What a glycine-rich loop beside an acidic helix asks of a nanobody

How do you hold a surface that is greasy, charged and nearly bare all at once? That is the problem posed by this patch of a DUF512 domain-containing protein from Chloroflexota. A helix brings leucines and two adjacent glutamates. The loop after it is rich in glycine, so it offers mostly backbone, and it ends in an aspartate. Close by, an arginine sits next to a leucine and a proline. A binder has to satisfy the charges without wasting the greasy surface, and has to come close enough to reach the bare backbone.

The binder here is a nanobody, a single antibody domain that mostly makes contact through three loops: CDR1, CDR2 and CDR3. Each trial changes one or more of its residues, starting from the current lead, and a change is kept only if the predicted binding improves. Structures and binding effects alike are computed, and no experiment stands behind any of them.

Target: MPQPRRVTLVTSVMARPVIEQFAEDIRRTERLEVQVLPIVNKFFGEEVTVAGLLCGQDVLAALEESGNLGDLVLLPRVMLDNEGVRFLDDVTVEEFKARLPVRVEFVRNAQETIDAIRSLAAPTREATAPKVTVRIQAR
Starting binder: QVQLVESGGGLVQAEGSLRLSCLVSGDVSRVFSMGWYRQAPGKQREFVARIWYTDIIEYADSVRGRFTISKDNSKKTLYLQMGSLQPEDTAVYYCRLAGRGEYWGQGTQVTVSS

A model of the two together, with the target as the first chain:
Amino acid sequence: MPQPRRVTLVTSVMARPVIEQFAEDIRRTERLEVQVLPIVNKFFGEEVTVAGLLCGQDVLAALEESGNLGDLVLLPRVMLDNEGVRFLDDVTVEEFKARLPVRVEFVRNAQETIDAIRSLAAPTREATAPKVTVRIQAR
Amino acid sequence: QVQLVESGGGLVQAEGSLRLSCLVSGDVSRVFSMGWYRQAPGKQREFVARIWYTDIIEYADSVRGRFTISKDNSKKTLYLQMGSLQPEDTAVYYCRLAGRGEYWGQGTQVTVSS
């Protein structure tokens, strides 16, 4: 049997209890491993616990320390600026994704979270693999 | 399968130096971080140093300036050069890889006598 897929849900310390309950629901309904990873904000001090004030460097350090990110890392979209380009400490989304060899998505709500998780279950056809003359006509 | 074998530990006098090695075998294509951790008796395991696959290096504050992490890709070996050793550096030192899995070596003992 293939090994179960694993998703990492990044959260603030304050949101952790709500996210843990949501994770338990996902484990039951989607039949996959879910790791909830709360992040402590070291840039502004540990008393800062809301997701919108988490720095990209703190998130990267926590992800490295967890040791197994699985197949998908989901972060609250509120961590990014209004344009969705960078964290509060100016780490860009591009730089953040380049540091991690796993798929990373930023989500606004429970529905977007479920949609991202379900995209792992759907097999990706070769037409989404970017070879130049791939096969669109045959499909 | 990934396997890690540490070597280079031992007994050394205060202010002395040691170099730890970690020989890596197996498939490391998904590893994003390589590093060293240590655990002193009666304490929790703590971070010492790591290299990201992007070659960014990070040190714990307690060892910055005294320890140097490096790697040799051709020998598949991670190194920790430890200088200016003090008795509080006494611990079992573990090599660690993080990626699609977390992998630990068995550890090598470092003992610093005063």

Residues are numbered sequentially along each chain, so binder numbers won't match standard antibody schemes. The starting binder has no reliable modelled pose, so its contacts can't be described.

Q: quick q: does S33R + R50Y make the binder bind the target better?

A: No, it is predicted to bind worse, and the starting design stays the current lead. The pair puts a positive charge into CDR1 at position 33 and takes one out of CDR2 at position 50, swapping in an aromatic ring. Neither version settles into a trustworthy pose, so there are no contacts to explain the drop, and the two changes can't be told apart.

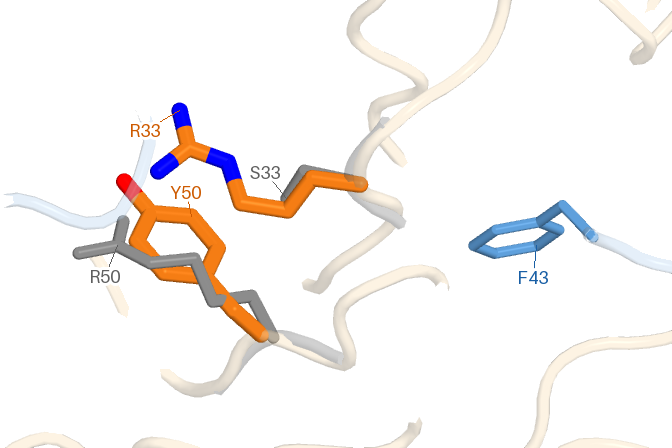
S33R + R50Y, with the old side chains in gray, the new ones in orange and the target's Phe43 in blue. These views use one predicted model apiece and draw its polar contacts as dashes; the description keeps to bonds found in a majority of the models.

Q: I would like to ask, if you don't mind, whether S33V + A98L is bad news for the binding of the binder.

A: Yes, it's bad news: the predicted binding is worse, and the starting design remains the lead. Ser33 in CDR1 loses its hydroxyl to a greasy valine, while Ala98 in CDR3 grows into a bulkier leucine. Again the model gives no dependable pose before or after, so the reason stays open.

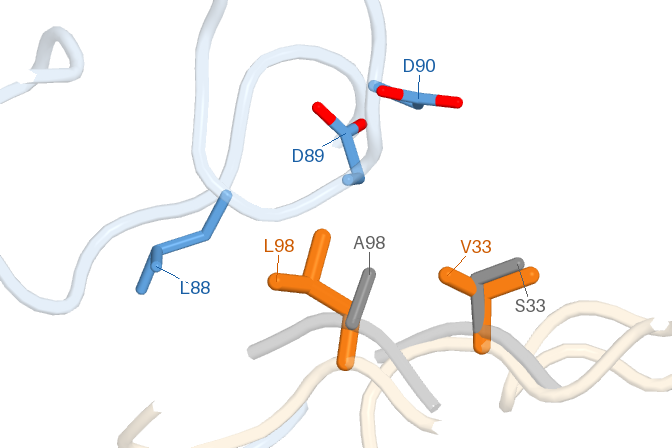
S33V + A98L, shown near the target's Leu88, Asp89 and Asp90.

Q: Is F32L + D55G an upgrade over the current lead for binding?

A: Yes, it's a predicted upgrade, and it becomes the current lead. Position 32 is in CDR1, and its new leucine rests against the target's Glu64, Leu100 and Pro101. Position 55 is in CDR2, where the new glycine has no lasting contact with the target. Leucine suits the greasy part of that patch, but with no reliable earlier pose to compare, the gain can't be assigned to either change.

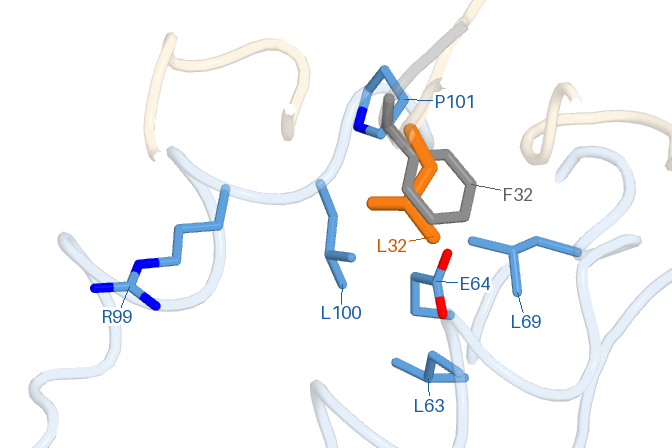
F32L, with the target's Leu63, Glu64, Leu69, Arg99, Leu100 and Pro101.

Q: What's the binding verdict on Y53F?

A: Unfavorable: weaker binding is predicted, so the lead keeps Tyr53. In CDR2, this tyrosine's side chain hydrogen-bonds to the target backbone at Ala98 and Leu100, and it lies against Ala98, Arg99, Leu100 and Pro101. Phenylalanine keeps the ring but has no hydroxyl, and the modelled pose is no longer reliable. The likely cause is the loss of that polar group.

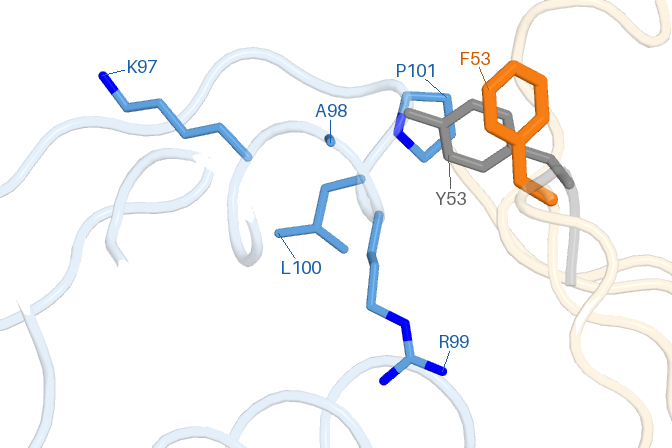
Y53F, with the target's Ala98, Arg99, Leu100 and Pro101 among the residues drawn.

Q: quick q: does R100F make the binder bind the target better?

A: No, it is predicted to bind far worse, and Arg100 stays in the lead. This CDR3 arginine forms a salt bridge with the target's Asp71, sits against Gly70 and Asp71, and shares a backbone-to-backbone hydrogen bond with Gly70. With phenylalanine the pose can't be trusted. An uncharged ring cannot pair with an aspartate, which probably accounts for much of the loss.

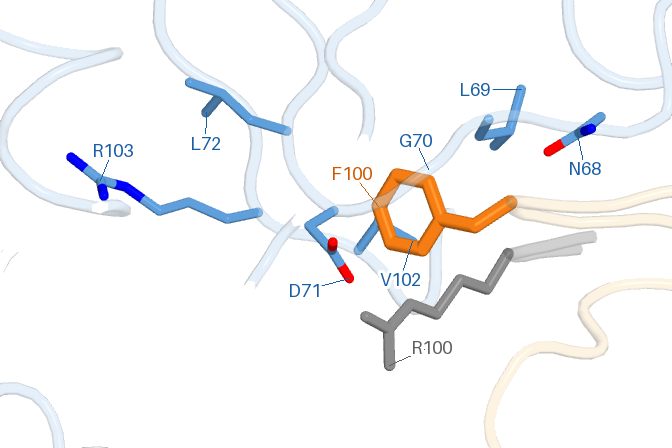
R100F, laid onto the earlier pose, with the target's Gly70 and Asp71 among the residues drawn.

Q: I would like to ask, if you don't mind, whether R30Y + L32F + G101N is bad news for the binding of the binder.

A: No, it's good news: binding is predicted to improve, and all three changes carry forward. In CDR1, Arg30 gives up a salt bridge with the target's Asp71, and Tyr30 only grazes Pro101. Position 32 returns to the starting phenylalanine, which keeps leucine's contacts with Glu64, Leu100 and Pro101 and adds Leu69. In CDR3, residue 101 has the same faint touch on Gly67 and Asn68 either way. Ile56, unchanged in CDR2, now meets Arg99. The wider greasy contact at 32 may help, but the trial doesn't separate the three.

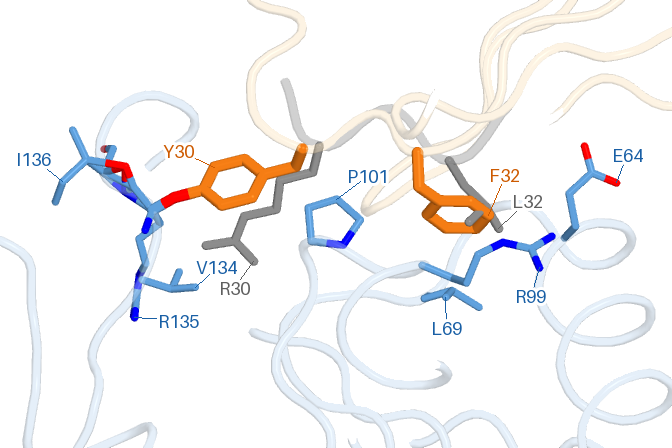
R30Y + L32F, with the target's Glu64, Leu69, Arg99 and Pro101 among the residues drawn.

Q: Is G55D an upgrade over the current lead for binding?

A: No, it's a sideways move, with predicted binding about the same, so the lead keeps Gly55. The change restores the aspartate that the starting design has at this CDR2 position. Neither residue makes a steady contact with the target, which fits the lack of any real effect.

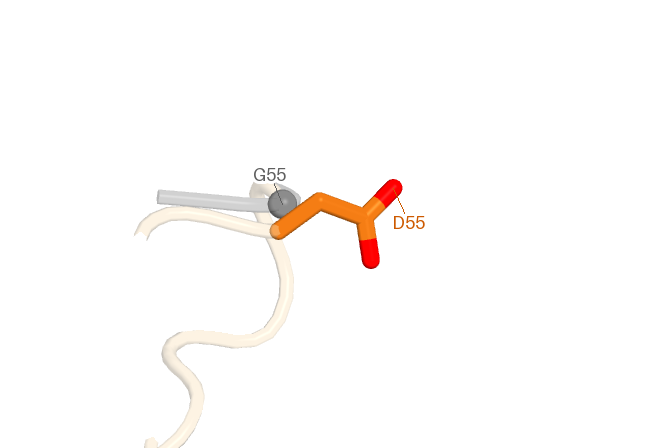
G55D, with no target residue close enough to be drawn.

Q: What's the binding verdict on Y53R?

A: Favorable: stronger binding is predicted, and Arg53 joins the lead. Like tyrosine, arginine in this CDR2 spot uses its side chain to hydrogen-bond to the target backbone at Ala98, and it covers Arg99, Leu100 and Pro101. Elsewhere, Tyr30 now sits firmly against Pro101, while Ile56 loses its hold on Arg99. The contacts at 53 are so alike that they don't explain the gain, though they do show that a polar side chain other than tyrosine can work here.

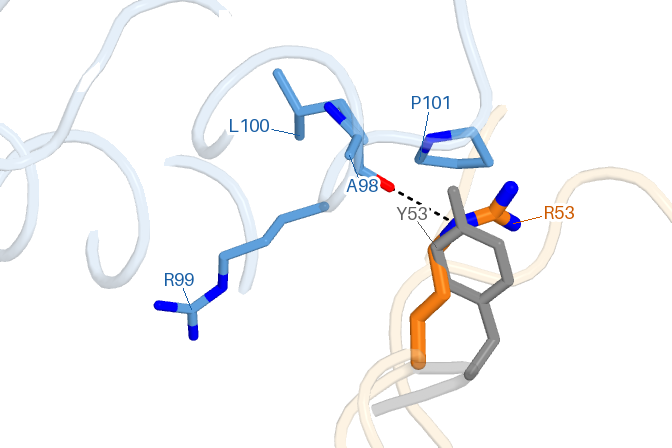
Y53R, with the target's Ala98, Arg99, Leu100 and Pro101.

Q: quick q: does G99L make the binder bind the target better?

A: No, it is predicted to bind far worse, and Gly99 stays. This CDR3 glycine meets the target backbone to backbone, with hydrogen bonds to Gly67 and Leu69. Leucine leaves the model without a dependable pose. A likely reason is bulk: a sizeable side chain may keep the two backbones from coming this close.

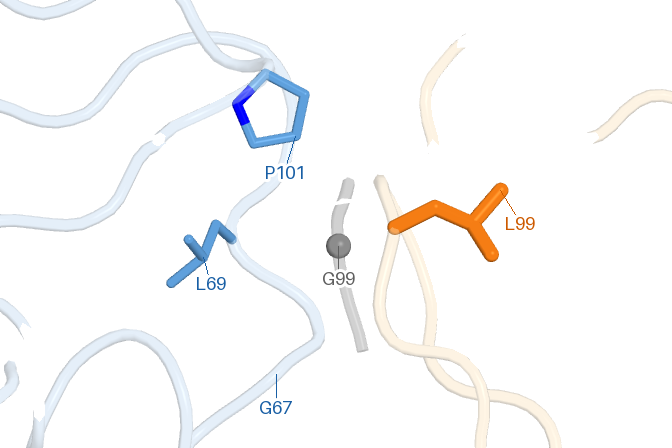
G99L, with the target's Gly67, Leu69 and Pro101.

Q: I would like to ask, if you don't mind, whether W52Y is bad news for the binding of the binder.

A: No, it's good news: the predicted binding improves, and Tyr52 enters the lead. In CDR2, Trp52 lies against the target's Leu60 and Glu64, whereas the smaller tyrosine keeps only Glu64. A shorter list of contacts would not suggest a gain, so the contacts leave this result unexplained.

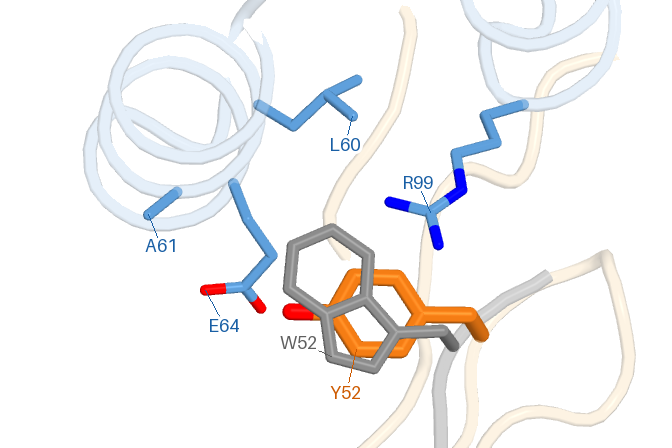
W52Y, with the target's Leu60, Ala61, Glu64 and Arg99.

Q: Is Y52S an upgrade over the current lead for binding?

A: No, it's a large predicted downgrade, and Tyr52 stays. The tyrosine's ring rests on the target's Glu64. Serine keeps a hydroxyl but has no ring and much less reach, and the pose becomes unreliable. The missing bulk is the probable cause.

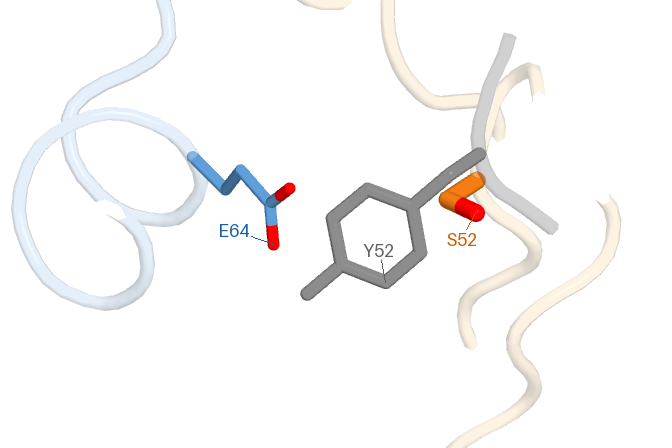
Y52S, with the target's Glu64.

Q: What's the binding verdict on F32Y + Y52H + I56W?

A: Unfavorable: much weaker binding is predicted, and the lead is unchanged. In CDR1, Phe32 touches a broad set of target residues: Leu63, Glu64, Leu69, Arg99, Leu100 and Pro101. In CDR2, Tyr52 rests on Glu64 and Ile56 only brushes Arg99. With all three replaced, no dependable pose remains. Adding a hydroxyl at 32 may sit badly among the leucines, but the blame can't be divided.

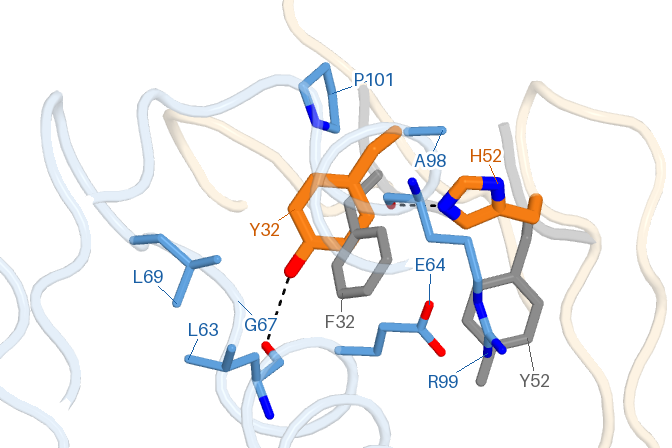
F32Y + Y52H, with the target's Leu63, Glu64, Leu69, Arg99 and Pro101 among the residues drawn.

Q: quick q: does R96K + R100M + E102H make the binder bind the target better?

A: No, it is predicted to bind far worse, so the lead keeps all three CDR3 residues. Arg96 forms a salt bridge with the target's Glu64, and its side chain hydrogen-bonds to the backbone of Glu64 and Glu65. Arg100 pairs with Asp71 and shares backbone hydrogen bonds with Leu69 and Gly70. Glu102 does the same with Gly67. The new pose is unreliable. Methionine cannot replace the charge facing Asp71, a plausible part of the loss, but the trial isolates none of the three.

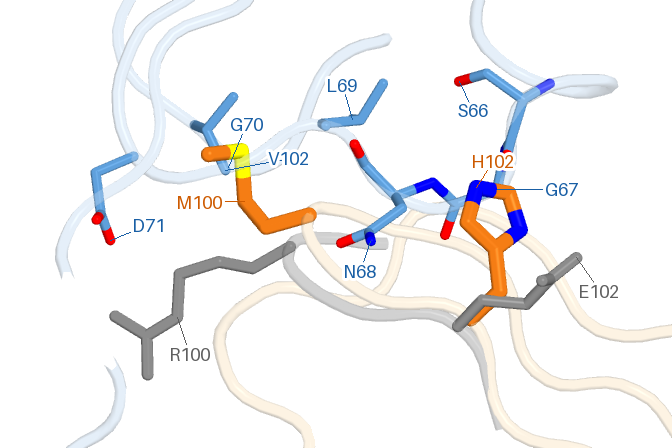
R100M + E102H, laid onto the earlier pose, with the target's Gly67, Leu69, Gly70 and Asp71 among the residues drawn.

Q: I would like to ask, if you don't mind, whether F32H is bad news for the binding of the binder.

A: Yes, it's very bad news: predicted binding falls sharply, and Phe32 stays. Here the CDR1 position is tested alone. Phenylalanine covers the target's Leu63, Leu69, Leu100 and Pro101, along with Glu64 and Arg99. Histidine is also a ring, but a smaller and more polar one, probably a poor match for so much greasy surface. The pose is lost with it.

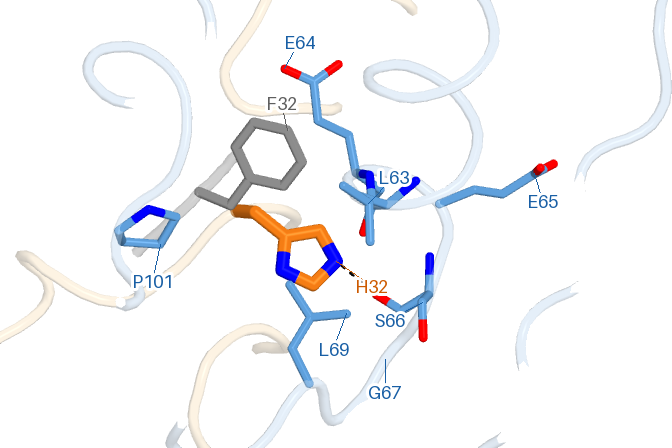
F32H, with the target's Leu63, Glu64, Leu69 and Pro101 among the residues drawn.

Q: Is F32I + R53M + A98L an upgrade over the current lead for binding?

A: No, it's a large predicted downgrade, and the lead stands. Isoleucine replaces the CDR1 ring. In CDR2, methionine takes the place of Arg53, whose side chain hydrogen-bonds to the target's Ala98 backbone. In CDR3, leucine replaces Ala98 of the binder, which sits against the target's Gly67. No trustworthy pose survives. Methionine's lack of a strongly polar group may contribute, but the three effects are tangled together.

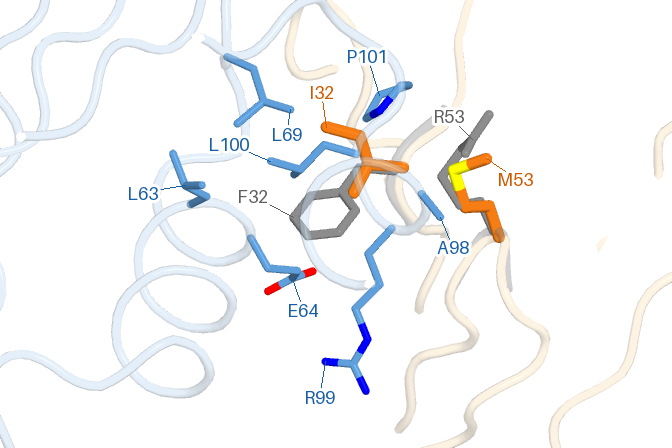
F32I + R53M, laid onto the earlier pose, with the target's Leu63, Leu69, Ala98, Arg99 and Leu100 among the residues drawn.

Q: What's the binding verdict on V31I + E102N?

A: Unfavorable: much weaker binding is predicted, and neither change is kept. Residue 31 in CDR1 only skims Pro101 before and after. In CDR3, Glu102 shares a backbone hydrogen bond with the target's Gly67. Asn102 still touches Gly67, but its side chain bonds to the backbone of Ser66 instead. The whole pose shifts, and Tyr30, Phe32 and the binder's Ala98 lose contacts with Pro101, Arg99 and Gly67 respectively. Those losses fit the weaker result, though the pair isn't separated.

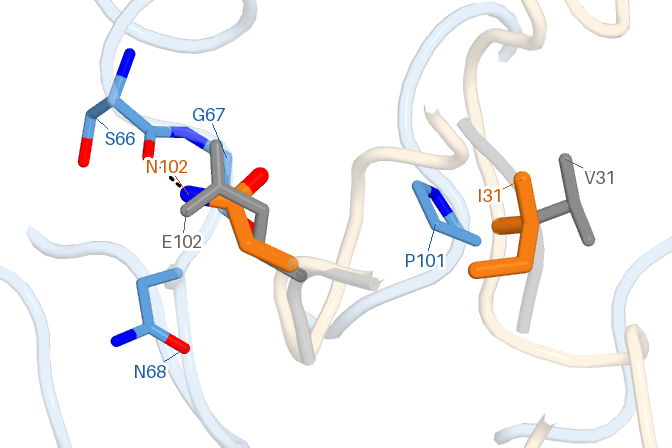
V31I + E102N, with the old binder laid onto the new pose and the target's Ser66, Gly67, Asn68 and Pro101.

The best design overall is therefore the lead set by W52Y. It differs from the start by R30Y, W52Y, Y53R, D55G and G101N, and is predicted to bind far better, with a confident modelled interface.

Final binder: QVQLVESGGGLVQAEGSLRLSCLVSGDVSYVFSMGWYRQAPGKQREFVARIYRTGIIEYADSVRGRFTISKDNSKKTLYLQMGSLQPEDTAVYYCRLAGRNEYWGQGTQVTVSS

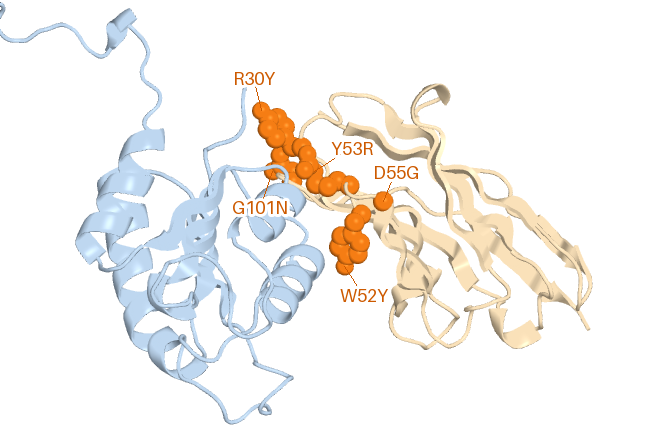
The whole final complex, with the target in pale blue, the binder in pale orange and the side chains that differ from the start as orange spheres.

So what does this target want from a binder? The predictions favor a CDR3 that comes in close to the glycine-rich loop. Position 99 should stay glycine, since leucine alone is costly. Position 100 wants a positive charge for Asp71: phenylalanine fails by itself, and methionine fails in company. Arg96 answers Glu64, and Glu102 meets Gly67, but both were only changed alongside other residues, so keeping them is sensible rather than proven.

In CDR1, position 32 wants a greasy side chain. Phenylalanine and leucine both appear in improved designs, and histidine alone is poor. Tyrosine and isoleucine appear only in failed combinations. In CDR2, position 52 favors a large aromatic residue, with tyrosine ahead of tryptophan and serine far behind. Position 53 needs a side chain that can hydrogen-bond to the target's backbone at Ala98: arginine does best, tyrosine works, and phenylalanine falls short.

Ser33 and Arg50 both engage Glu64 in the final model, with Arg50 forming a salt bridge. Their replacements did poorly, but only in pairs and without a reliable pose, so that lesson is tentative. Position 55 appears free to vary between glycine and aspartate. What to avoid, on these predictions, is bulk at 99, loss of charge at 100, and polar or undersized side chains where the target offers its leucines and proline.